# Side-chain chemistry at a nanobody interface with the UPF0235 protein VDG1235_2232

A helix-borne tryptophan is the most distinctive residue of the site examined here on VDG1235_2232, a UPF0235 protein from Verrucomicrobiota. The site also includes strands carrying histidine, isoleucine and leucine, and a loop with two adjacent acidic residues. The binder was a nanobody of 123 residues.

Target sequence: MPSSPTSQHILSVKVLPNASRSEIAGWLEDGSLKIRIQSPPQDGKANKALIAFLAKETGVSKNQISIARGETSRQKLIAFERLSSSQWQRLPRP

Starting nanobody sequence: QVQLVESGGGLAQAGGSLRLSCAASGRKLSPYTTAWFRQPPGKEREFVAAGFGSLGITYYADSVKGRFTISRDNAKNTVYLQMNSLKPEDTAVYYCAAAVLFGNTEPELFDYWGQGTQVTVSS

This is the structural model for those sequences.
């Protein structure tokens, strides 16, 4: 992972689809953020909803967020472009 | 909750070596980013080295590349900084830090911090 010239940050998440509402459900012991998503488990729909949810929670735009690993897995690595400390601080502390 | 405690600081001569340790308790560090920062006298805290958890990647500030090595012993839940070819400019308080985010060396994005250990390098 690159240093100060790069703006990319990686977050490990665990996604629980088919939830009654989208919400952060806490931090797991492995450093993953557990996220419930109000969307069917079909990977394309849940992934779009996850990106939209993370954009809203952090204040970054959707085009700053991508799935670096695990597109078809509930365990994913999410990449953020240009994530500031104030945007990070919108999430619950680990 | 994670608690970090640094040790292994002290006095060294230029050209010498020291090995810093950062023992963690409360949670296993293996999936986390771990990093060393330092604060030289009268200066702001600066990045030294990072290990990016499950990504298996290490990264170093230019000023320490080739001289310092970050490593980890998961069984002891401990992170190390091997410091070789020490220079007087390496004099600083060294801090261990941990984060859930990977890829960034900004101190504001680190979630857990130790209290620091002094390293002094004389000419």
């Amino acid at each position: 992972m690159p240093s100060s010239p790069t703006s990319q940050h990686i977050l490990s998440v665990k996604v629980l689809p088919n939830a009654s509402r989208s919400e952060i459900a806490g931090w797991l012991e492995d450093g993953s953020l557990k996220i419930r998503i109000q969307s069917p488990p079909q990977d394309g729909k849940a992934n779009k909803a996850l990106i939209a949810f993370l954009a809203k929670e952090t204040g970054v735009s959707k085009n700053q967020i991508s799935i670096a690993r695990g597109e078809t897995s509930r365990q994913k690595l999410i990449a953020f472009e240009r994530l500031s400390s104030s945007q990070w601080q919108r999430l619950p502390r680990p | 909750q994670v608690q970090l405690v640094e040790s292994g600081g002290g006095l060294a001569q230029a050209g010498g070596s020291l090995r810093l340790s950062c023992a963690a308790s409360g949670r296993k560090l293996s999936p986390y980013t771990t990093a060393w920062f330092r604060q030289p006298p009268g200066k702001e805290r600066e990045f030294v080295a990072a290990g990016f958890g499950s990504l298996g990647i290490t990264y170093y500030a230019d000023s320490v590349k080739g001289r310092f090595t970050i490593s980890r012993d998961n069984a002891k839940n401990t992170v190390y900084l091997q410091m070789n070819s020490l220079k007087p400019e390496d004099t600083a308080v060294y801090y261990c830090a941990a984060a859930v985010l990977f890829g960034n060396t900004e101190p504001e994005l680190f979630d857990y911090w130790g209290q620091g250990t002094q390293v002094t390098v004389s000419s």

All structures and outcomes described here were computed, and none was measured experimentally. Residues are numbered sequentially along each chain, not by an antibody scheme.

The starting design engaged the target mainly through its third complementarity-determining region (CDR3). Binder residues Val100, Leu101 and Leu109 gathered around target Trp88, while the backbone of binder Phe102 was hydrogen-bonded to that of target Ile10. CDR1 lay against target Glu29, Asp30 and Gly31. Each mutant was made from the running best, initially this design, and compared with it.

## 1. Thr105Gln and Tyr112Ile

Versus the running best, the mutant with Thr105Gln and Tyr112Ile was predicted to bind far worse. In CDR3, Thr105 had made no consistent target contact, whereas Tyr112 had hydrogen-bonded to the backbone of target Pro94. An isoleucine side chain cannot make that bond, which may have contributed, but the mutant could not be placed reliably on the target.

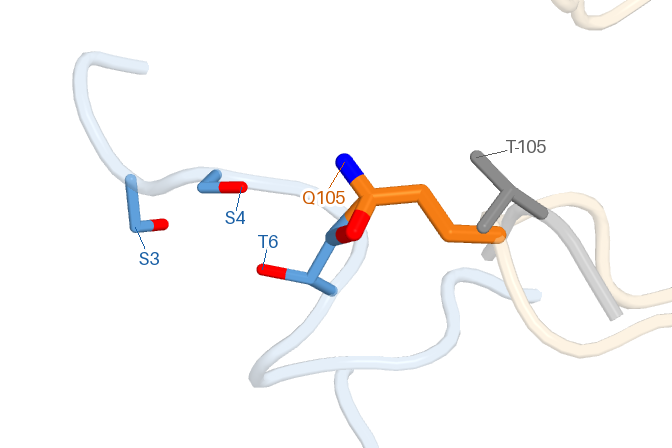
Thr105Gln near target Ser3, Ser4 and Thr6, with the old side chain in gray, the new one in orange and target residues in blue. Throughout, dashed lines are the polar contacts of just the one model drawn; the text follows the consensus of the predictions, so the two can differ.

## 2. Arg27Lys and Tyr59Ser

As far as binding the target goes, Arg27Lys with Tyr59Ser was predicted to be detrimental. Arg27 in CDR1 had rested against target Glu29, and lysine lost this contact despite keeping the positive charge. In CDR2, serine gave up the faint contact of Tyr59 with target Ser3. The nanobody also shifted, separating its Ile57 from target Met1 and its Val100 from target Gly31, so the cost may have been spread across the interface.

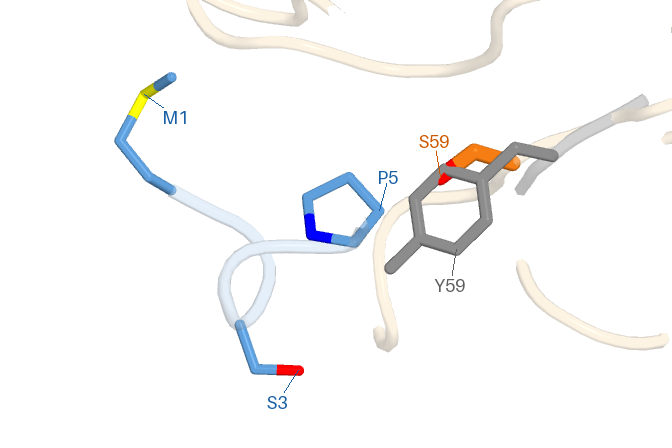
Tyr59Ser beside target Met1, Ser3 and Pro5.

## 3. Leu101Phe and Glu108Gln

The mutant carrying Leu101Phe and Glu108Gln, both in CDR3, showed a large loss in computed affinity. Leu101 had nestled among target His9, Leu11, Leu83 and Trp88, while Glu108 had only grazed target Ser85. No dependable model of the new complex emerged. Phenylalanine is also hydrophobic, so one possible explanation is that its rigid ring was too bulky for the space leucine had filled.

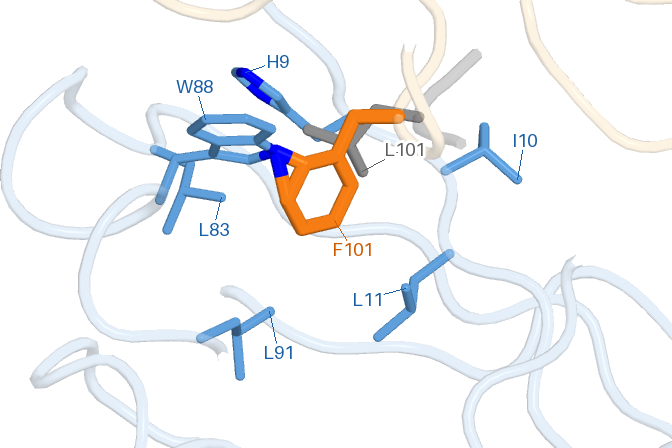
Leu101Phe among target His9, Leu11, Leu83 and Trp88.

## 4. Phe52Pro and Thr105Trp

The binder with Phe52Pro and Thr105Trp was a far weaker predicted hit than the running best. Neither Phe52 in CDR2 nor Thr105 in CDR3 had been in stable contact with the target, and the mutant's placement was uncertain, so contacts did not explain the result. Proline might have distorted the backbone, or tryptophan might have crowded the target's N-terminus.

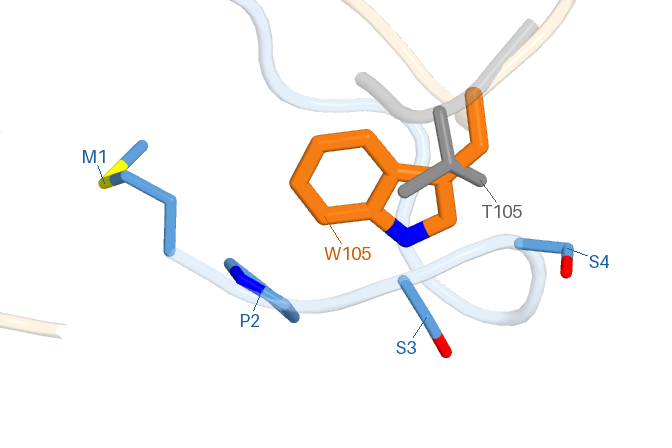
Thr105Trp, superimposed on the earlier design's pose, near target Met1, Pro2, Ser3 and Ser4.

## 5. Phe52Tyr and Asp111Met

In terms of predicted binding, Phe52Tyr with Asp111Met was a step backward. Binder position 52 still made no lasting contact. In CDR3, methionine kept the contact of Asp111 with target Pro94 and also reached Trp88, but binder Tyr32 and Val100 both parted from target Gly31. The added hydrophobic contact apparently failed to compensate, and the starting design remained the running best.

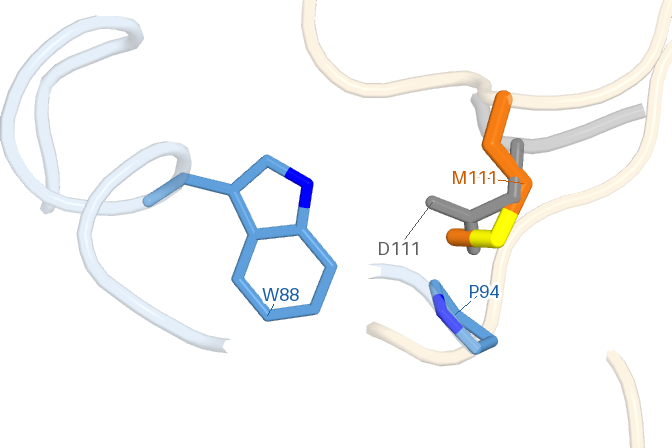
Asp111Met beside target Trp88 and Pro94.

## 6. Pro31Asn and Asn104Thr

Compared with the running best, the mutant with Pro31Asn and Asn104Thr was predicted to bind better. Pro31 in CDR1 had leaned on target Asp30, which asparagine merely brushed. In CDR3, Asn104 had both packed against and hydrogen-bonded to target His9, whereas threonine scarcely reached it. Binder Ile57 also left target Met1. These reduced contacts did not explain the gain, although they suggested that the hydrogen bond to His9 was dispensable. Both mutations were carried forward.

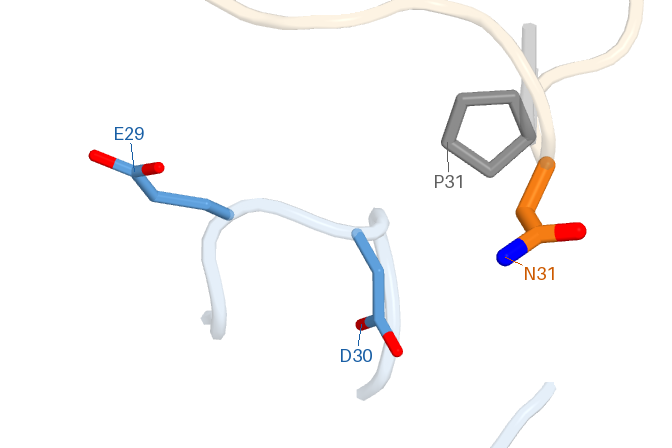
Pro31Asn next to target Glu29 and Asp30.

## 7. Leu101Glu and Phe102Asp

For modelled binding, Leu101Glu with Phe102Asp was severely detrimental. Leu101 had occupied the hydrophobic patch around target Leu11 and Trp88, and Phe102 had lain along target Ile10. With both made acidic, no credible binding arrangement was found. Burying carboxylates without compensating partners is costly, which probably made them unsuitable for this surface.

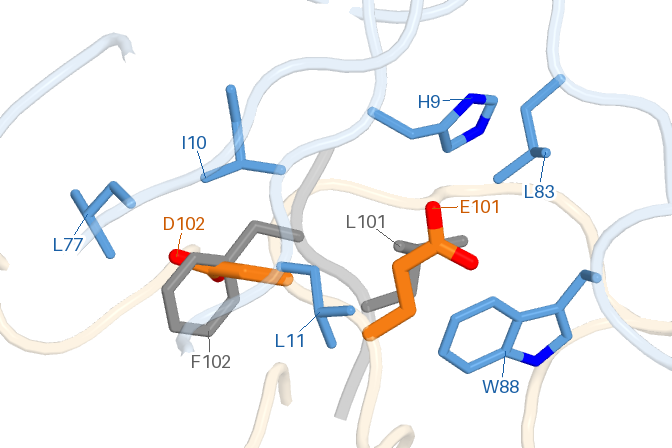
Leu101Glu and Phe102Asp, overlaid on the earlier design's pose, with target His9, Ile10, Leu11 and Trp88.

## 8. Phe52Leu and Thr105Leu

Evaluated against the target, Phe52Leu with Thr105Leu gave a loss in predicted affinity. Binder Phe52 by now contacted target Pro5, as did its replacement. Thr105 had skimmed target Pro2, Ser3 and Pro5, whereas leucine settled against Ser3, Ser4 and Pro5 and formed a backbone-to-backbone hydrogen bond with Ser3. Meanwhile, binder Leu109 lost target His9. A closer hold on the N-terminal segment may thus have come at the expense of central packing.

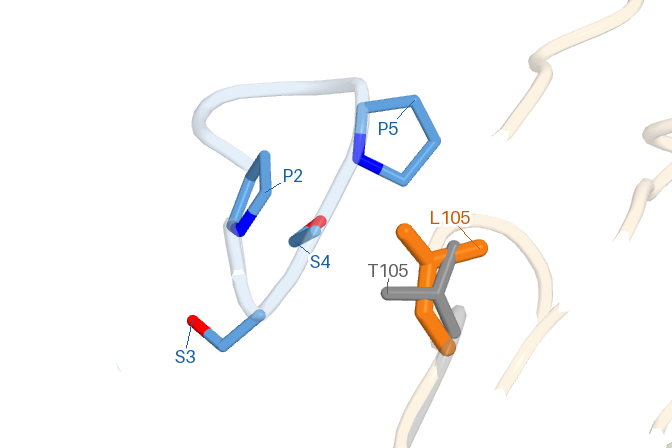
Thr105Leu alongside target Pro2, Ser3, Ser4 and Pro5.

## 9. Lys28Thr and Leu109Phe

With Lys28Thr and Leu109Phe, the binder was a stronger predicted hit than the running best. Position 28 in CDR1 made only marginal contact with target Glu29 before and after. In CDR3, phenylalanine retained the contacts of Leu109 with target His9, Ser85 and Trp88 and added Leu83 and Ser84, although binder Leu101 lost Leu83. The broader ring plausibly covered this surface more fully, but its effect was not isolated. Both mutations entered the running best.

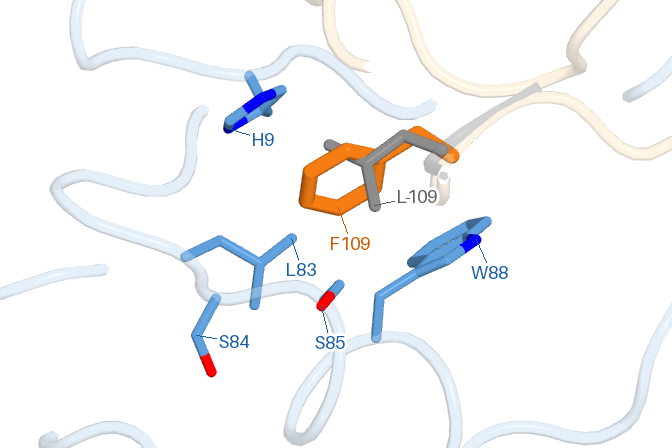
Leu109Phe with target His9, Leu83, Ser84, Ser85 and Trp88.

## 10. Arg27Asn and Phe102Glu

In computed binding, Arg27Asn with Phe102Glu was a large step backward. Binder Arg27 had contacted target Glu29, and Phe102 had met target Ile10 through both packing and a backbone bond. The new complex was too uncertain for contacts to be assigned. Removing a positive charge near the acidic loop and placing a negative one beside isoleucine could each have been harmful.

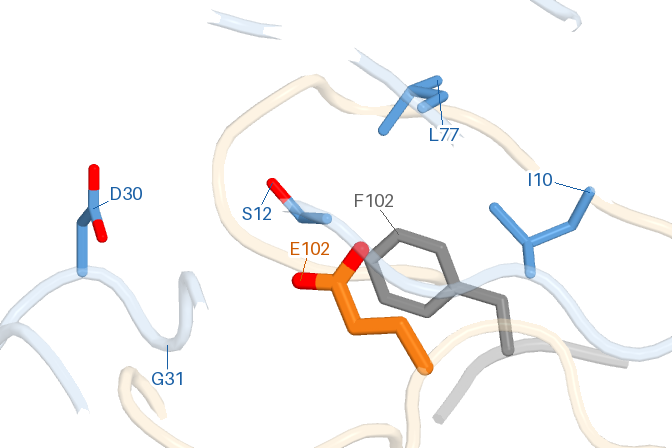
Phe102Glu near target Ile10, Ser12, Asp30 and Leu77.

## 11. Thr28Asp and Phe109Leu

Versus the running best, the mutant with Thr28Asp and Phe109Leu was expected to bind worse. Returning binder position 109 to leucine kept target Ser85 and Trp88 and added Gln89, but surrendered His9, Leu83 and Ser84. In CDR1, aspartate lightly touched target Glu29 and Asp30, where like charges may have repelled it. Contacts gained by binder Leu55 with target Leu77, and by binder Leu101 with target Leu83, apparently did not make up the difference.

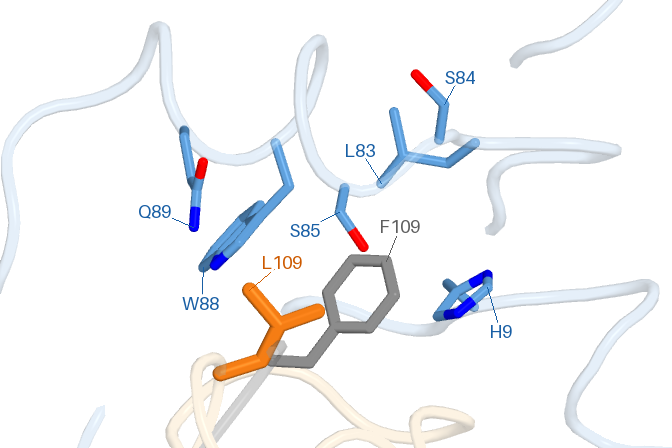
Phe109Leu with target His9, Leu83, Ser84, Ser85, Trp88 and Gln89.

## 12. Tyr32His and Glu108His

As far as predicted binding was concerned, Tyr32His with Glu108His was detrimental. Tyr32 in CDR1 had hydrogen-bonded to the backbone of target Glu29 and rested on Asp30 and Gly31. The shorter histidine lost the bond and only grazed the latter two. Binder Asn31 gained hydrogen bonds to target Asp30, and His108 met target Ser85 more fully than glutamate had. Tyrosine's reach may have mattered more than these additions.

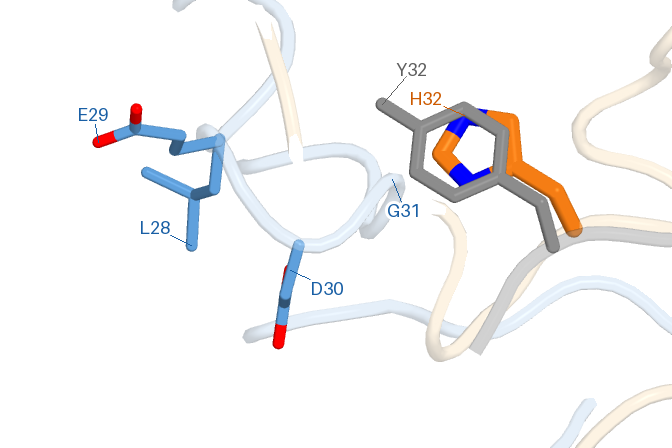
Tyr32His beside target Leu28, Glu29, Asp30 and Gly31.

## 13. Tyr59Arg and Phe109Leu

The combination of Tyr59Arg and Phe109Leu brought a loss in modelled affinity. Tyr59 in CDR2 had by this stage formed a hydrogen bond to target Ser3 and lay against Ser4 and Pro5, none of which arginine maintained. Leucine at binder position 109 again lost target Leu83 and Ser84, while binder Leu101 regained Leu83. This was consistent with a preference for phenylalanine, though either mutation could have been responsible.

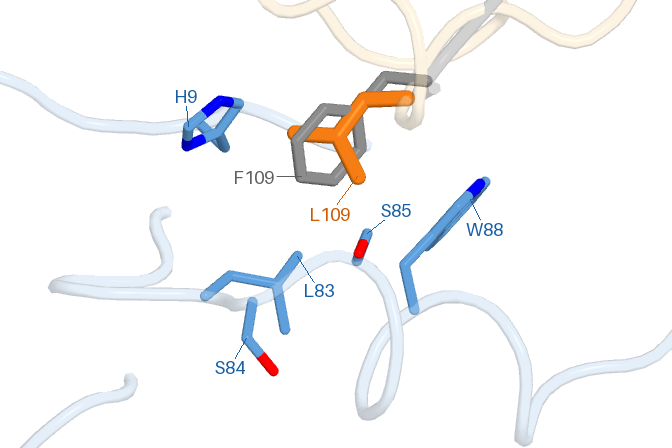
Phe109Leu among target His9, Leu83, Ser84, Ser85 and Trp88.

## 14. Ser54Leu and Phe102Leu

The binder bearing Ser54Leu and Phe102Leu was computed to be a stronger hit than the running best. Ser54 in CDR2 had lacked any persistent contact, whereas leucine just reached target Ser12, Arg69 and Leu77. In CDR3, Leu102 preserved both the backbone hydrogen bond and the packing with target Ile10, so an aromatic ring appeared unnecessary there. The gain could not be assigned to either mutation alone, and both were kept.

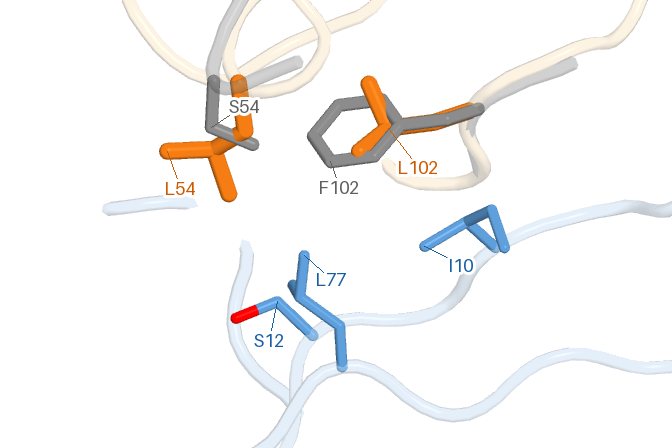
Phe102Leu and Ser54Leu near target Ile10, Ser12 and Leu77.

## 15. Leu55Phe and Leu101Arg

In terms of predicted binding, Leu55Phe with Leu101Arg fell far behind the running best. Leu55 in CDR2 had only brushed target Ile10, while Leu101 had sat against target His9, Leu11 and Trp88. The mutant had no well-defined position on the target. A long, positively charged side chain probably suited this patch no better than glutamate had.

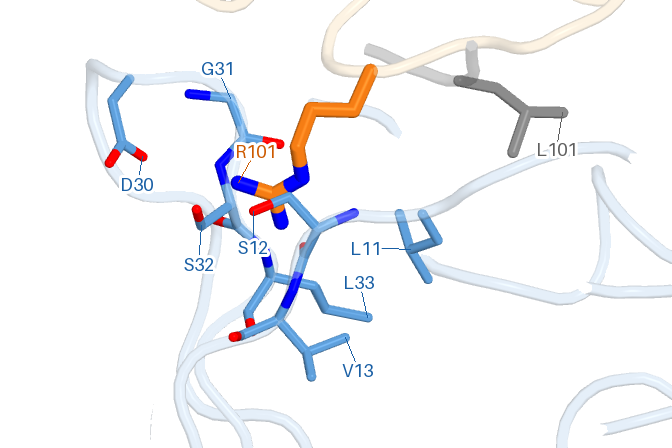
Leu101Arg, superimposed on the earlier design's pose, near target Leu11, Val13, Gly31 and Leu33.

## 16. Leu101Glu and Glu106Leu

Relative to the running best, the mutant with Leu101Glu and Glu106Leu was predicted to bind far worse. Glu106 in CDR3 had made no regular target contact, whereas Leu101 had engaged target His9, Leu11 and Trp88. No trustworthy complex was obtained. Because the exchange left net charge unchanged, it pointed to the location of the charge, most likely its arrival in the hydrophobic patch.

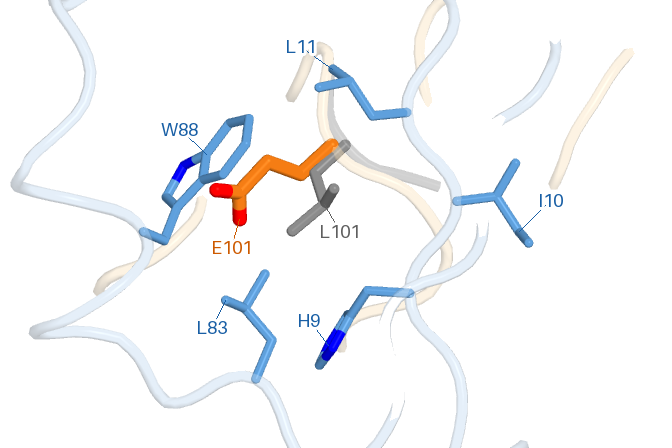
Leu101Glu, overlaid on the earlier design's pose, among target His9, Leu11, Leu83 and Trp88.

## The resulting design and the target's preferences

The overall best was mutant 14, which carried Lys28Thr, Pro31Asn, Ser54Leu, Phe102Leu, Asn104Thr and Leu109Phe. It was predicted to bind far better than the starting design, and its interface was modelled with confidence.

Final nanobody sequence: QVQLVESGGGLAQAGGSLRLSCAASGRTLSNYTTAWFRQPPGKEREFVAAGFGLLGITYYADSVKGRFTISRDNAKNTVYLQMNSLKPEDTAVYYCAAAVLLGTTEPEFFDYWGQGTQVTVSS

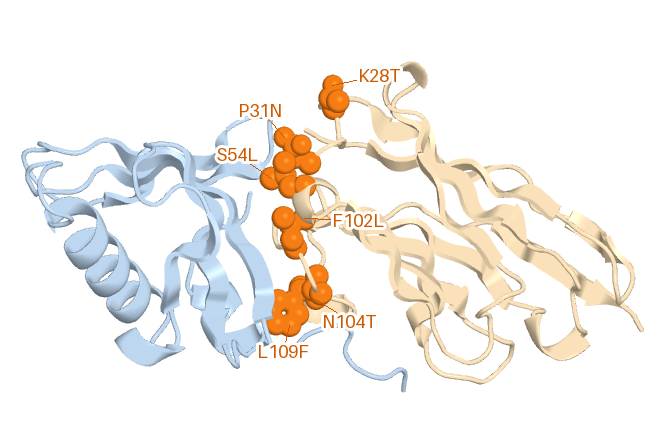
The whole final complex, with the target in pale blue, the binder in pale orange and side chains that differ from the start as orange spheres.

The predictions favored a hydrophobic CDR3 surface around target Trp88, although paired mutations make each positional preference an inference. Binder Val100, which was never varied, shared this surface with leucine at 101 and, preferably, phenylalanine at 109. Position 102 accommodated leucine or phenylalanine, with its backbone bonded to target Ile10.

Around this core, the favored design held binder Arg27 and Tyr32 against the acidic loop, and Phe52, Tyr59 and Thr105 against target Pro5. Binder Asp111 formed a salt bridge with target Arg93, and binder Tyr112 hydrogen-bonded to the backbone of target Pro94.

The predictions argued against charge at binder positions 101 and 102, an aromatic ring at 101, and replacement of the contacting tyrosines. They also disfavored mutants that gained contacts at the rim while giving up established ones with target His9 or Gly31.